Nanobody variants against a glutaredoxin domain-containing protein

A phenylalanine just beyond the last helix marks the site on this target, a glutaredoxin domain-containing protein from a viral metagenome. It lies in a tail that runs through two aspartates and ends in a second phenylalanine. All structures and effects below come from a structure prediction model, and real binding may differ.

Target sequence: MEETFVKPEEKAYTIYSKSGCPNCIKVKNFLQEKKQSFRVIDCDDYLIEDKELFLNIIQQLANKSVKTFPMVFHNGKFVGGFEDTINHFDVLNAFSDTDF

Starting nanobody: QVQLVESGGGSVQAGGSLRLSCVASGDTSSINGVGWFRQAPGKEREGVAALKIGTGKTYYADSVKGRFTVSLDNAKNTVYLQMNSLKPEDTALYYCAAANLVYDSSGNPYLTAYWGQGTQVTVSA

Predicted starting complex, target first:
Amino acid sequence: MEETFVKPEEKAYTIYSKSGCPNCIKVKNFLQEKKQSFRVIDCDDYLIEDKELFLNIIQQLANKSVKTFPMVFHNGKFVGGFEDTINHFDVLNAFSDTDF
Amino acid sequence: QVQLVESGGGSVQAGGSLRLSCVASGDTSSINGVGWFRQAPGKEREGVAALKIGTGKTYYADSVKGRFTVSLDNAKNTVYLQMNSLKPEDTALYYCAAANLVYDSSGNPYLTAYWGQGTQVTVSA
Repeated sequence: MEETFVKPEEKAYTIYSKSGCPNCIKVKNFLQEKKQSFRVIDCDDYLIEDKELFLNIIQQLANKSVKTFPMVFHNGKFVGGFEDTINHFDVLNAFSDTDF
Repeated sequence: QVQLVESGGGSVQAGGSLRLSCVASGDTSSINGVGWFRQAPGKEREGVAALKIGTGKTYYADSVKGRFTVSLDNAKNTVYLQMNSLKPEDTALYYCAAANLVYDSSGNPYLTAYWGQGTQVTVSA
């Protein structure tokens, strides 16, 4: 899994998603409505192969405990789930317009 | 880890004033931007005012320019929003936000954001 694991995009949102996940659908729709670049990574095969290893890889990339889907990253940095992504986008969008 | 707590909301008649406060606690050392957002019923949340800590540069939504002022008291770790000449359309839940927003050499943004719970402002005609 470590050699085949698809890492987060460096210049976009990345959504780690699984089947049967309503919030995974919601976050995809939100980012599409906001015209953001994003990639969806289907984790069903990772979870079948070795769920514990998958979660360990995600938690190392996020540098925190993460157990619930979706797992969203932006430019390689962990954002969180659906609500965290809304919050992240709103701040990014507003403060990017203010010449930081 | 940063916690933000808003206060100062309430009910006021049109033309009135309110001052919102946002107290920050925890490790604020990396915070380089602060601001206020609002969400009216049935509307998307929108940015209202922002302040860049290093330069003091401010931004205001067009709908509030000349009426609202954002400021920072470093000694108290407190962000203020002075709201003057209030209108019924200013009725909303107001949120404080803090940001660490940095760019790499290629211009890619890296954001960590913190949010308060919100304080209600109601402006009656």

Numbering is sequential along each chain and follows no antibody scheme. Residues belong to the nanobody unless marked as the target's. Each variant is made from and compared with the parent sequence, meaning the best design so far.

1. T112D, in CDR3, is predicted to be neutral. Thr112 hydrogen-bonds to target Lys77, on a strand, and Asp112 forms a salt bridge with the same lysine. The added attraction may be offset by the cost of drawing water away from two charges. Thr112 stays.

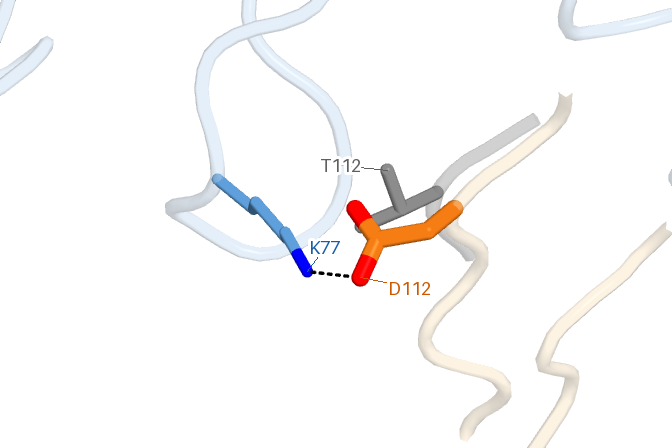
T112D beside target Lys77, with the old side chain in gray, the new one in orange and the target's residues in blue. Throughout, dashed lines are the polar contacts of just the one model drawn; a bond that most other predictions lack is treated as absent in the text.

2. The CDR1 replacement N32M is predicted to be harmful. Asn32 only grazes target Phe100, whereas Met32 lies against it. The nanobody also shifts, bringing Asp104 and Tyr110 to target Lys77 while Phe37 leaves target Val91 and Leu101 leaves target Phe95. The lost hydrophobic contacts may outweigh the gains.

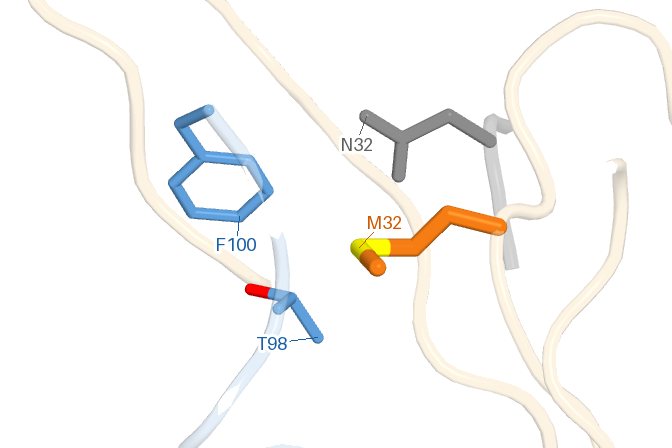
N32M with target Thr98 and Phe100.

3. L111E, in CDR3, is predicted to be strongly deleterious. Leu111 rests on target His88, Val91 and Leu92, along the last helix, and with glutamate there the nanobody cannot be placed reliably. A carboxylate is probably costly to bury against this largely nonpolar patch.

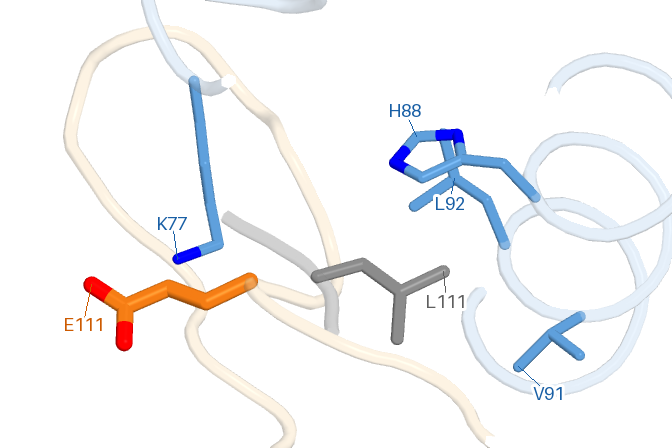
L111E, overlaid on the parent's pose, with target Lys77, His88, Val91 and Leu92.

4. In CDR1, G33Y is predicted to be beneficial. Gly33 scarcely reaches target Phe95 and Phe100, while Tyr33 packs against target Phe95. The ring plausibly covers nonpolar surface that glycine leaves open, although Lys52 loses its packing with target Phe100. This variant becomes the parent sequence.

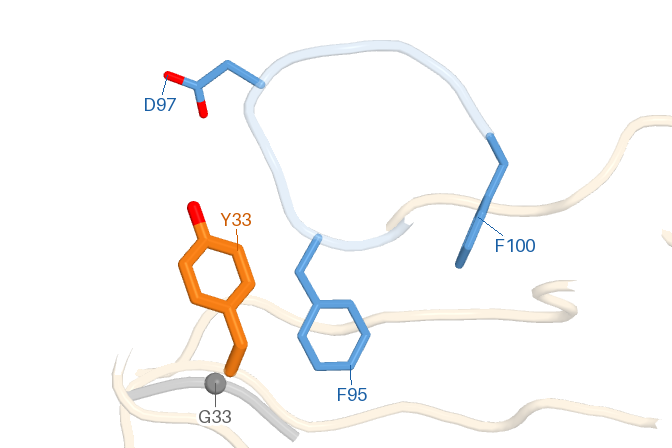
G33Y with target Phe95, Asp97 and Phe100.

5. A113S, near the end of CDR3, is predicted to be deleterious. Both alanine and serine sit against target Val91, so the contacts do not explain the difference. A hydroxyl may simply be a poorer neighbor for valine's methyl groups. The parent sequence keeps Ala113.

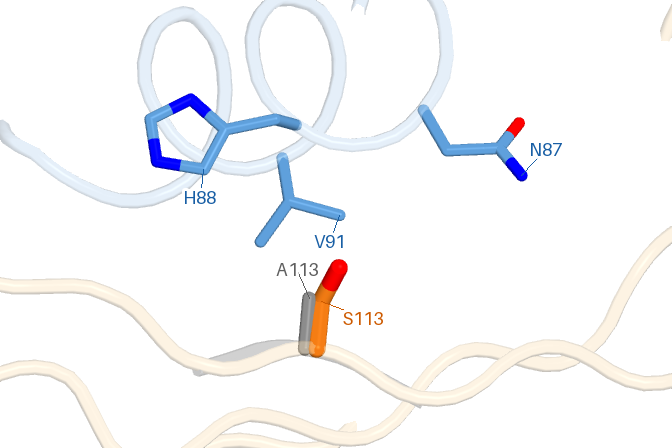
A113S with target Asn87, His88 and Val91.

6. Together, G35A in CDR1, A50S in CDR2 and L111I in CDR3 are predicted to be very harmful. Ala35 meets target Phe95 more fully than glycine does, Ser50 keeps that ring but loses target Phe100, and Ile111 retains leucine's helix partners. Elsewhere, Tyr110 gains contacts, but Phe37 parts from target Phe95 and Thr112 loses its hydrogen bond to target Lys77. Crowding or added polarity around target Phe95 could be responsible, as could isoleucine's branching, and the replacements cannot be separated.

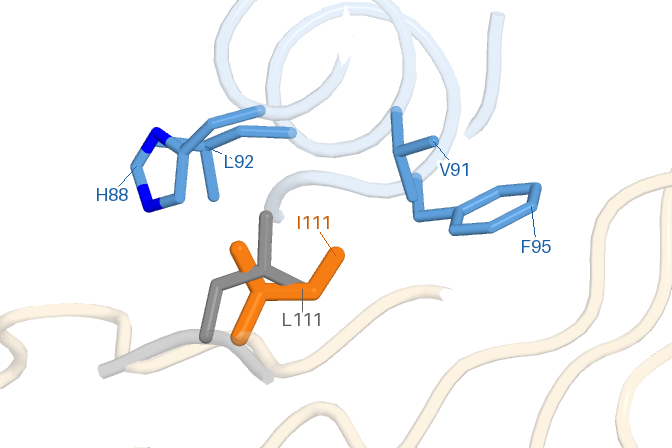
L111I with target His88, Val91, Leu92 and Phe95.

7. L101G, in CDR3, is predicted to be highly deleterious. In the parent sequence Leu101 lies against target Phe95 and Ser96, and the variant yields no trustworthy arrangement of the complex. Glycine removes a hydrophobic side chain and may also loosen the loop.

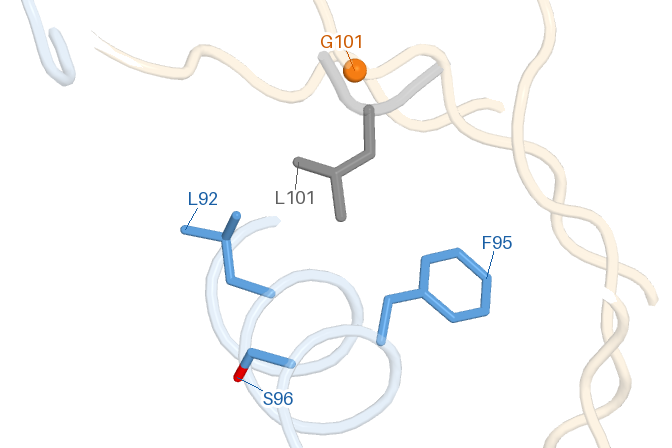
L101G with target Leu92, Phe95 and Ser96.

8. At the same position, L101R is predicted to be very harmful. Leucine's contacts with target Phe95 and Ser96 again give way to an uncertain pose. Since arginine is large but charged, the two variants suggest that the position needs specifically nonpolar bulk. Leu101 stays.

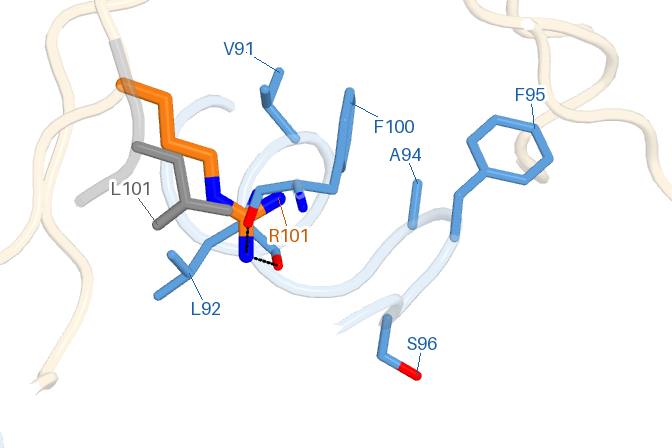
L101R with target Val91, Leu92, Ala94, Phe95, Ser96 and Phe100.

9. The combination of A50G in CDR2 with A99F and A113S in CDR3 is predicted to be helpful. Ala99 touches target Phe95 alone, whereas Phe99 spans target Val91 and Phe95. Gly50 draws back from the target's tail phenylalanines, and Ser113 from target Val91. Tyr59 gains target Phe95 as Tyr33 and Leu101 lose it. The new ring may help by linking helix and tail, but no single replacement can take the credit. All three enter the parent sequence.

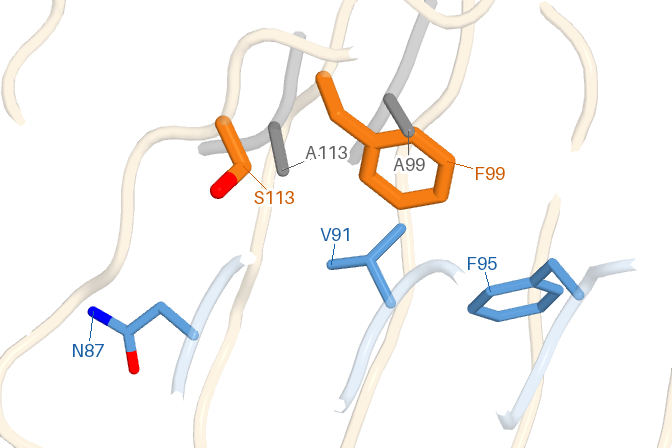
A99F and A113S with target Asn87, Val91 and Phe95.

10. F99G is predicted to be harmless, leaving the design about level. Position 99 gives up target Val91 and Phe95, but Tyr33 now reaches both. That compensation may explain why losing a whole ring costs so little. Phe99 is retained.

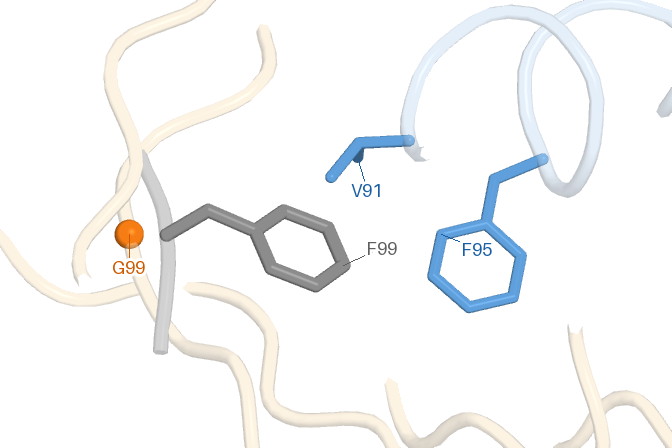
F99G with target Val91 and Phe95.

11. F99S is predicted to be deleterious. Ser99 only skims target Val91 and Phe95, which Phe99 covers. Tyr33 picks up target Phe95 and Ser113 picks up target Val91, while framework Glu44 comes near the like charge of target Glu33. Because glycine is tolerated, lost bulk is an insufficient explanation, and a hydroxyl beside nonpolar groups is a likelier one.

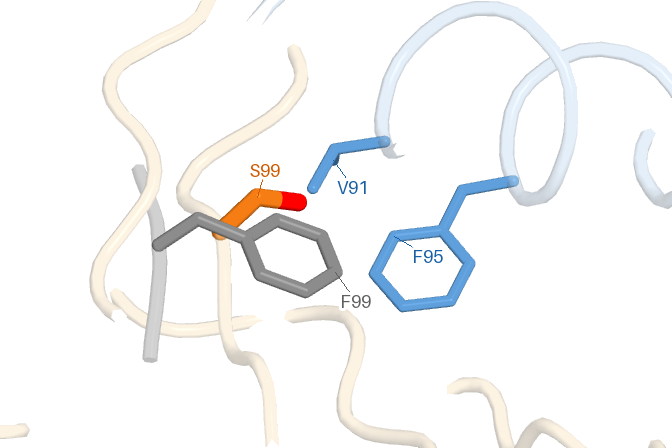
F99S with target Val91 and Phe95.

12. A variant carrying Y33I, P109I and L111R is predicted to be severely deleterious. In the parent sequence Tyr33 meets target Phe100, Pro109 touches target Leu92 and makes a backbone hydrogen bond to target Asn75, and Leu111 covers the helix. No dependable pose emerges for the variant. A charge at position 111 is a reasonable suspect, given L111E, though the other replacements may contribute.

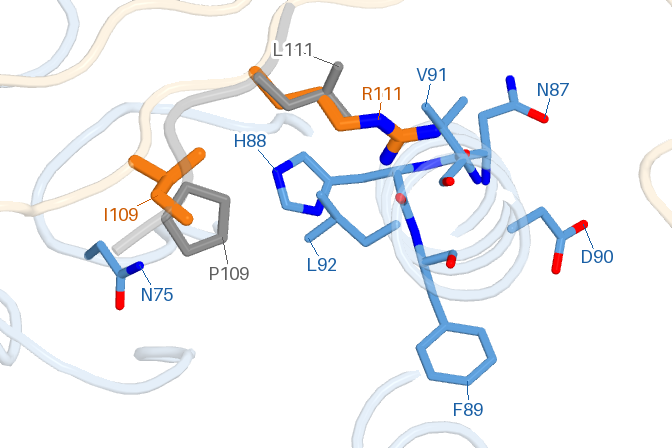
L111R and P109I, overlaid on the parent's pose, with target Asn75 and the stretch from Asn87 to Leu92.

13. G50A, which restores the starting CDR2 residue, is predicted to be beneficial. Gly50 hardly contacts the tail, whereas the methyl group of Ala50 sits on target Phe95 and probably fills a small gap. Lys57 gains a salt bridge with target Asp99, Tyr59 reaches target Asp97 and Phe99 reaches target Phe100, although Phe37 loses target Asp90 and Phe95. Ala50 joins the parent sequence.

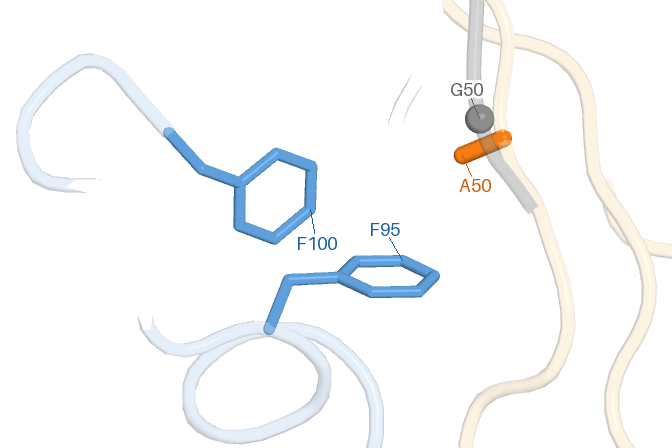
G50A with target Phe95 and Phe100.

14. N32D and Y33R in CDR1, with S105D in CDR3, are predicted to be harmful. Positions 32 and 105 have no lasting target contact before or after, and Arg33 lies against target Phe100 as tyrosine does. Ala50 and Lys52 gain that terminal residue, but Leu101 and Tyr103 lose it, along with Tyr103's hydrogen bond to its backbone. The cost may lie in CDR3's reduced hold on the tail, though it cannot be assigned to one replacement.

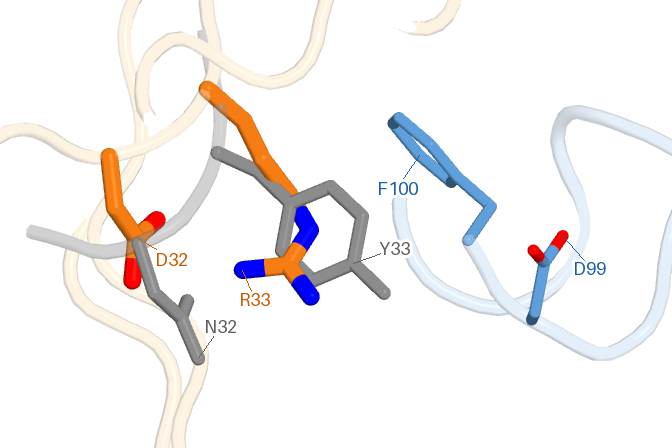
Y33R and N32D with target Asp99 and Phe100.

15. Within CDR3, the set L101T, N108H and Y110G is predicted to be strongly deleterious. Thr101 retains little of leucine's contact with target Phe100, and Tyr103 also stops packing there. His108 stays peripheral, like Asn108, while Gly110 gives up tyrosine's packing with target Asn75 and Lys77. The earlier sensitivity of position 101 points toward L101T without proving it responsible.

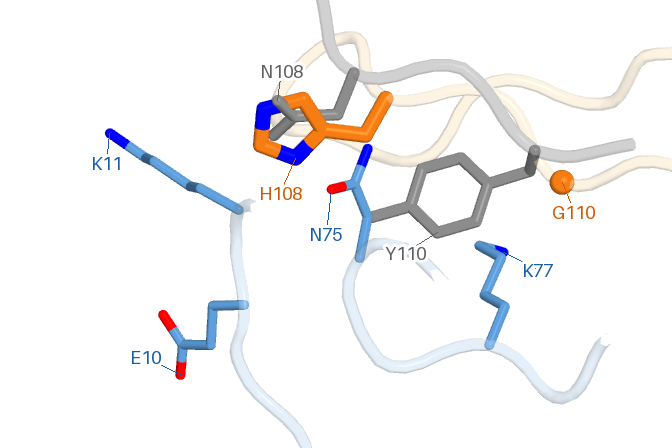
N108H and Y110G with target Glu10, Lys11, Asn75 and Lys77.

16. A50Y is predicted to be very harmful. Tyr50 keeps alanine's contact with target Phe95 and adds target Phe100. However, Tyr33 loses target Phe100, Tyr59 loses target Asp97, and the salt bridge from Lys57 to target Asp99 breaks. The ring is probably too large for this space and displaces the tail from its other partners.

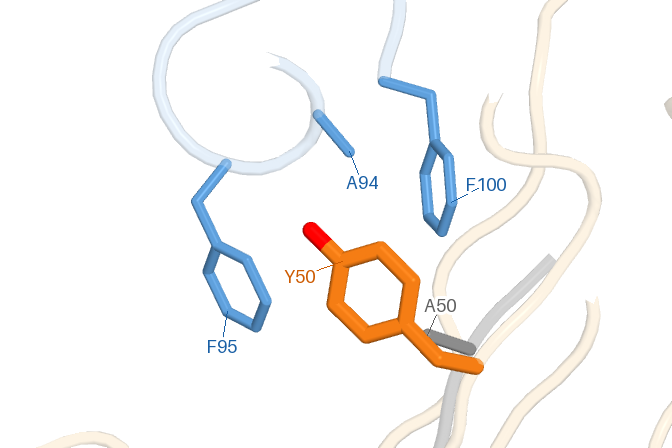
A50Y with target Ala94, Phe95 and Phe100.

17. In CDR3, Y110Q is predicted to be neutral. Tyr110 lies against target Asn75 and Lys77, while Gln110 only brushes the lysine. Target Leu92 meanwhile passes from Leu111 to Leu101. The aromatic contact at this polar edge seems dispensable, but the parent sequence stays unchanged.

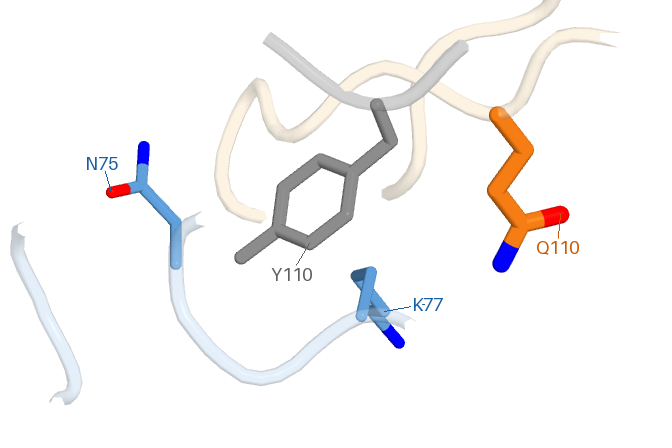
Y110Q with target Asn75 and Lys77.

18. Combined, Y33L, N108G and Y110W are predicted to be deleterious. Leu33 keeps tyrosine's contact with target Phe100, position 108 remains marginal, and Trp110 holds target Lys77 but not target Asn75. Lys57 and Tyr59 gain polar bonds to the tail's aspartates, while Phe99 loses target Phe100 and Leu111 loses target Leu92. Those hydrophobic losses may dominate, though their source is unresolved.

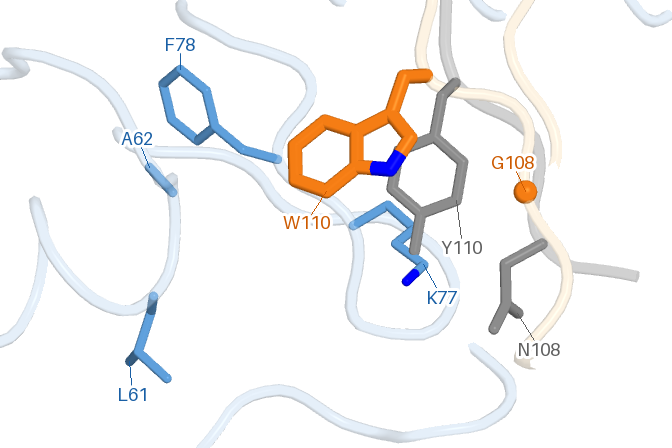
Y110W and N108G, with the parent nanobody overlaid on the variant's pose, beside target Leu61, Ala62, Lys77 and Phe78.

The best design overall is variant 13, which differs from the start by G33Y, A99F and A113S. It is predicted to be far better than the starting nanobody, and its interface is modelled with confidence.

Final sequence: QVQLVESGGGSVQAGGSLRLSCVASGDTSSINYVGWFRQAPGKEREGVAALKIGTGKTYYADSVKGRFTVSLDNAKNTVYLQMNSLKPEDTALYYCAAFNLVYDSSGNPYLTSYWGQGTQVTVSA

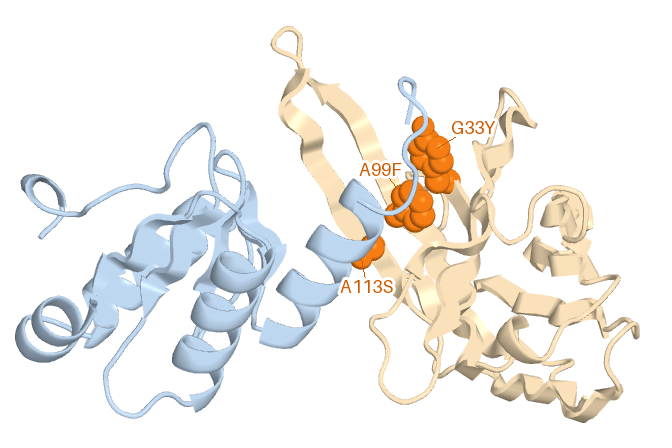
The whole final complex, with the target in pale blue, the nanobody in pale orange and the side chains that differ from the start as orange spheres.

The predictions favor a binder that covers the target's nonpolar surface from Val91 and Leu92 on the helix to Phe95 and Phe100 in the tail. On the nanobody, Leu111 covers the helix alongside Pro109 and framework Phe37 and Trp115. Ala50 and Tyr59 meet target Phe95, while Tyr33, Leu101 and Tyr103 gather around target Phe100. Salt bridges join Glu44 to target Lys34, Arg45 to target Asp90 and Lys57 to target Asp99, although no variant tests them directly.

The clearest predicted preferences are for leucine at 101 and 111, tyrosine over glycine at 33, and alanine at 50, where glycine seems too small and tyrosine much too large. Position 99 accepts phenylalanine or glycine, and positions 110 and 112 tolerate the polar replacements tried singly. The predictions disfavor charge at 101 or 111, glycine at 101 and serine at 99. Serine at 113 is also unfavorable when tested alone, despite its presence in the final design. An added contact with the tail is not favored when it comes with the loss of much of the surrounding interface.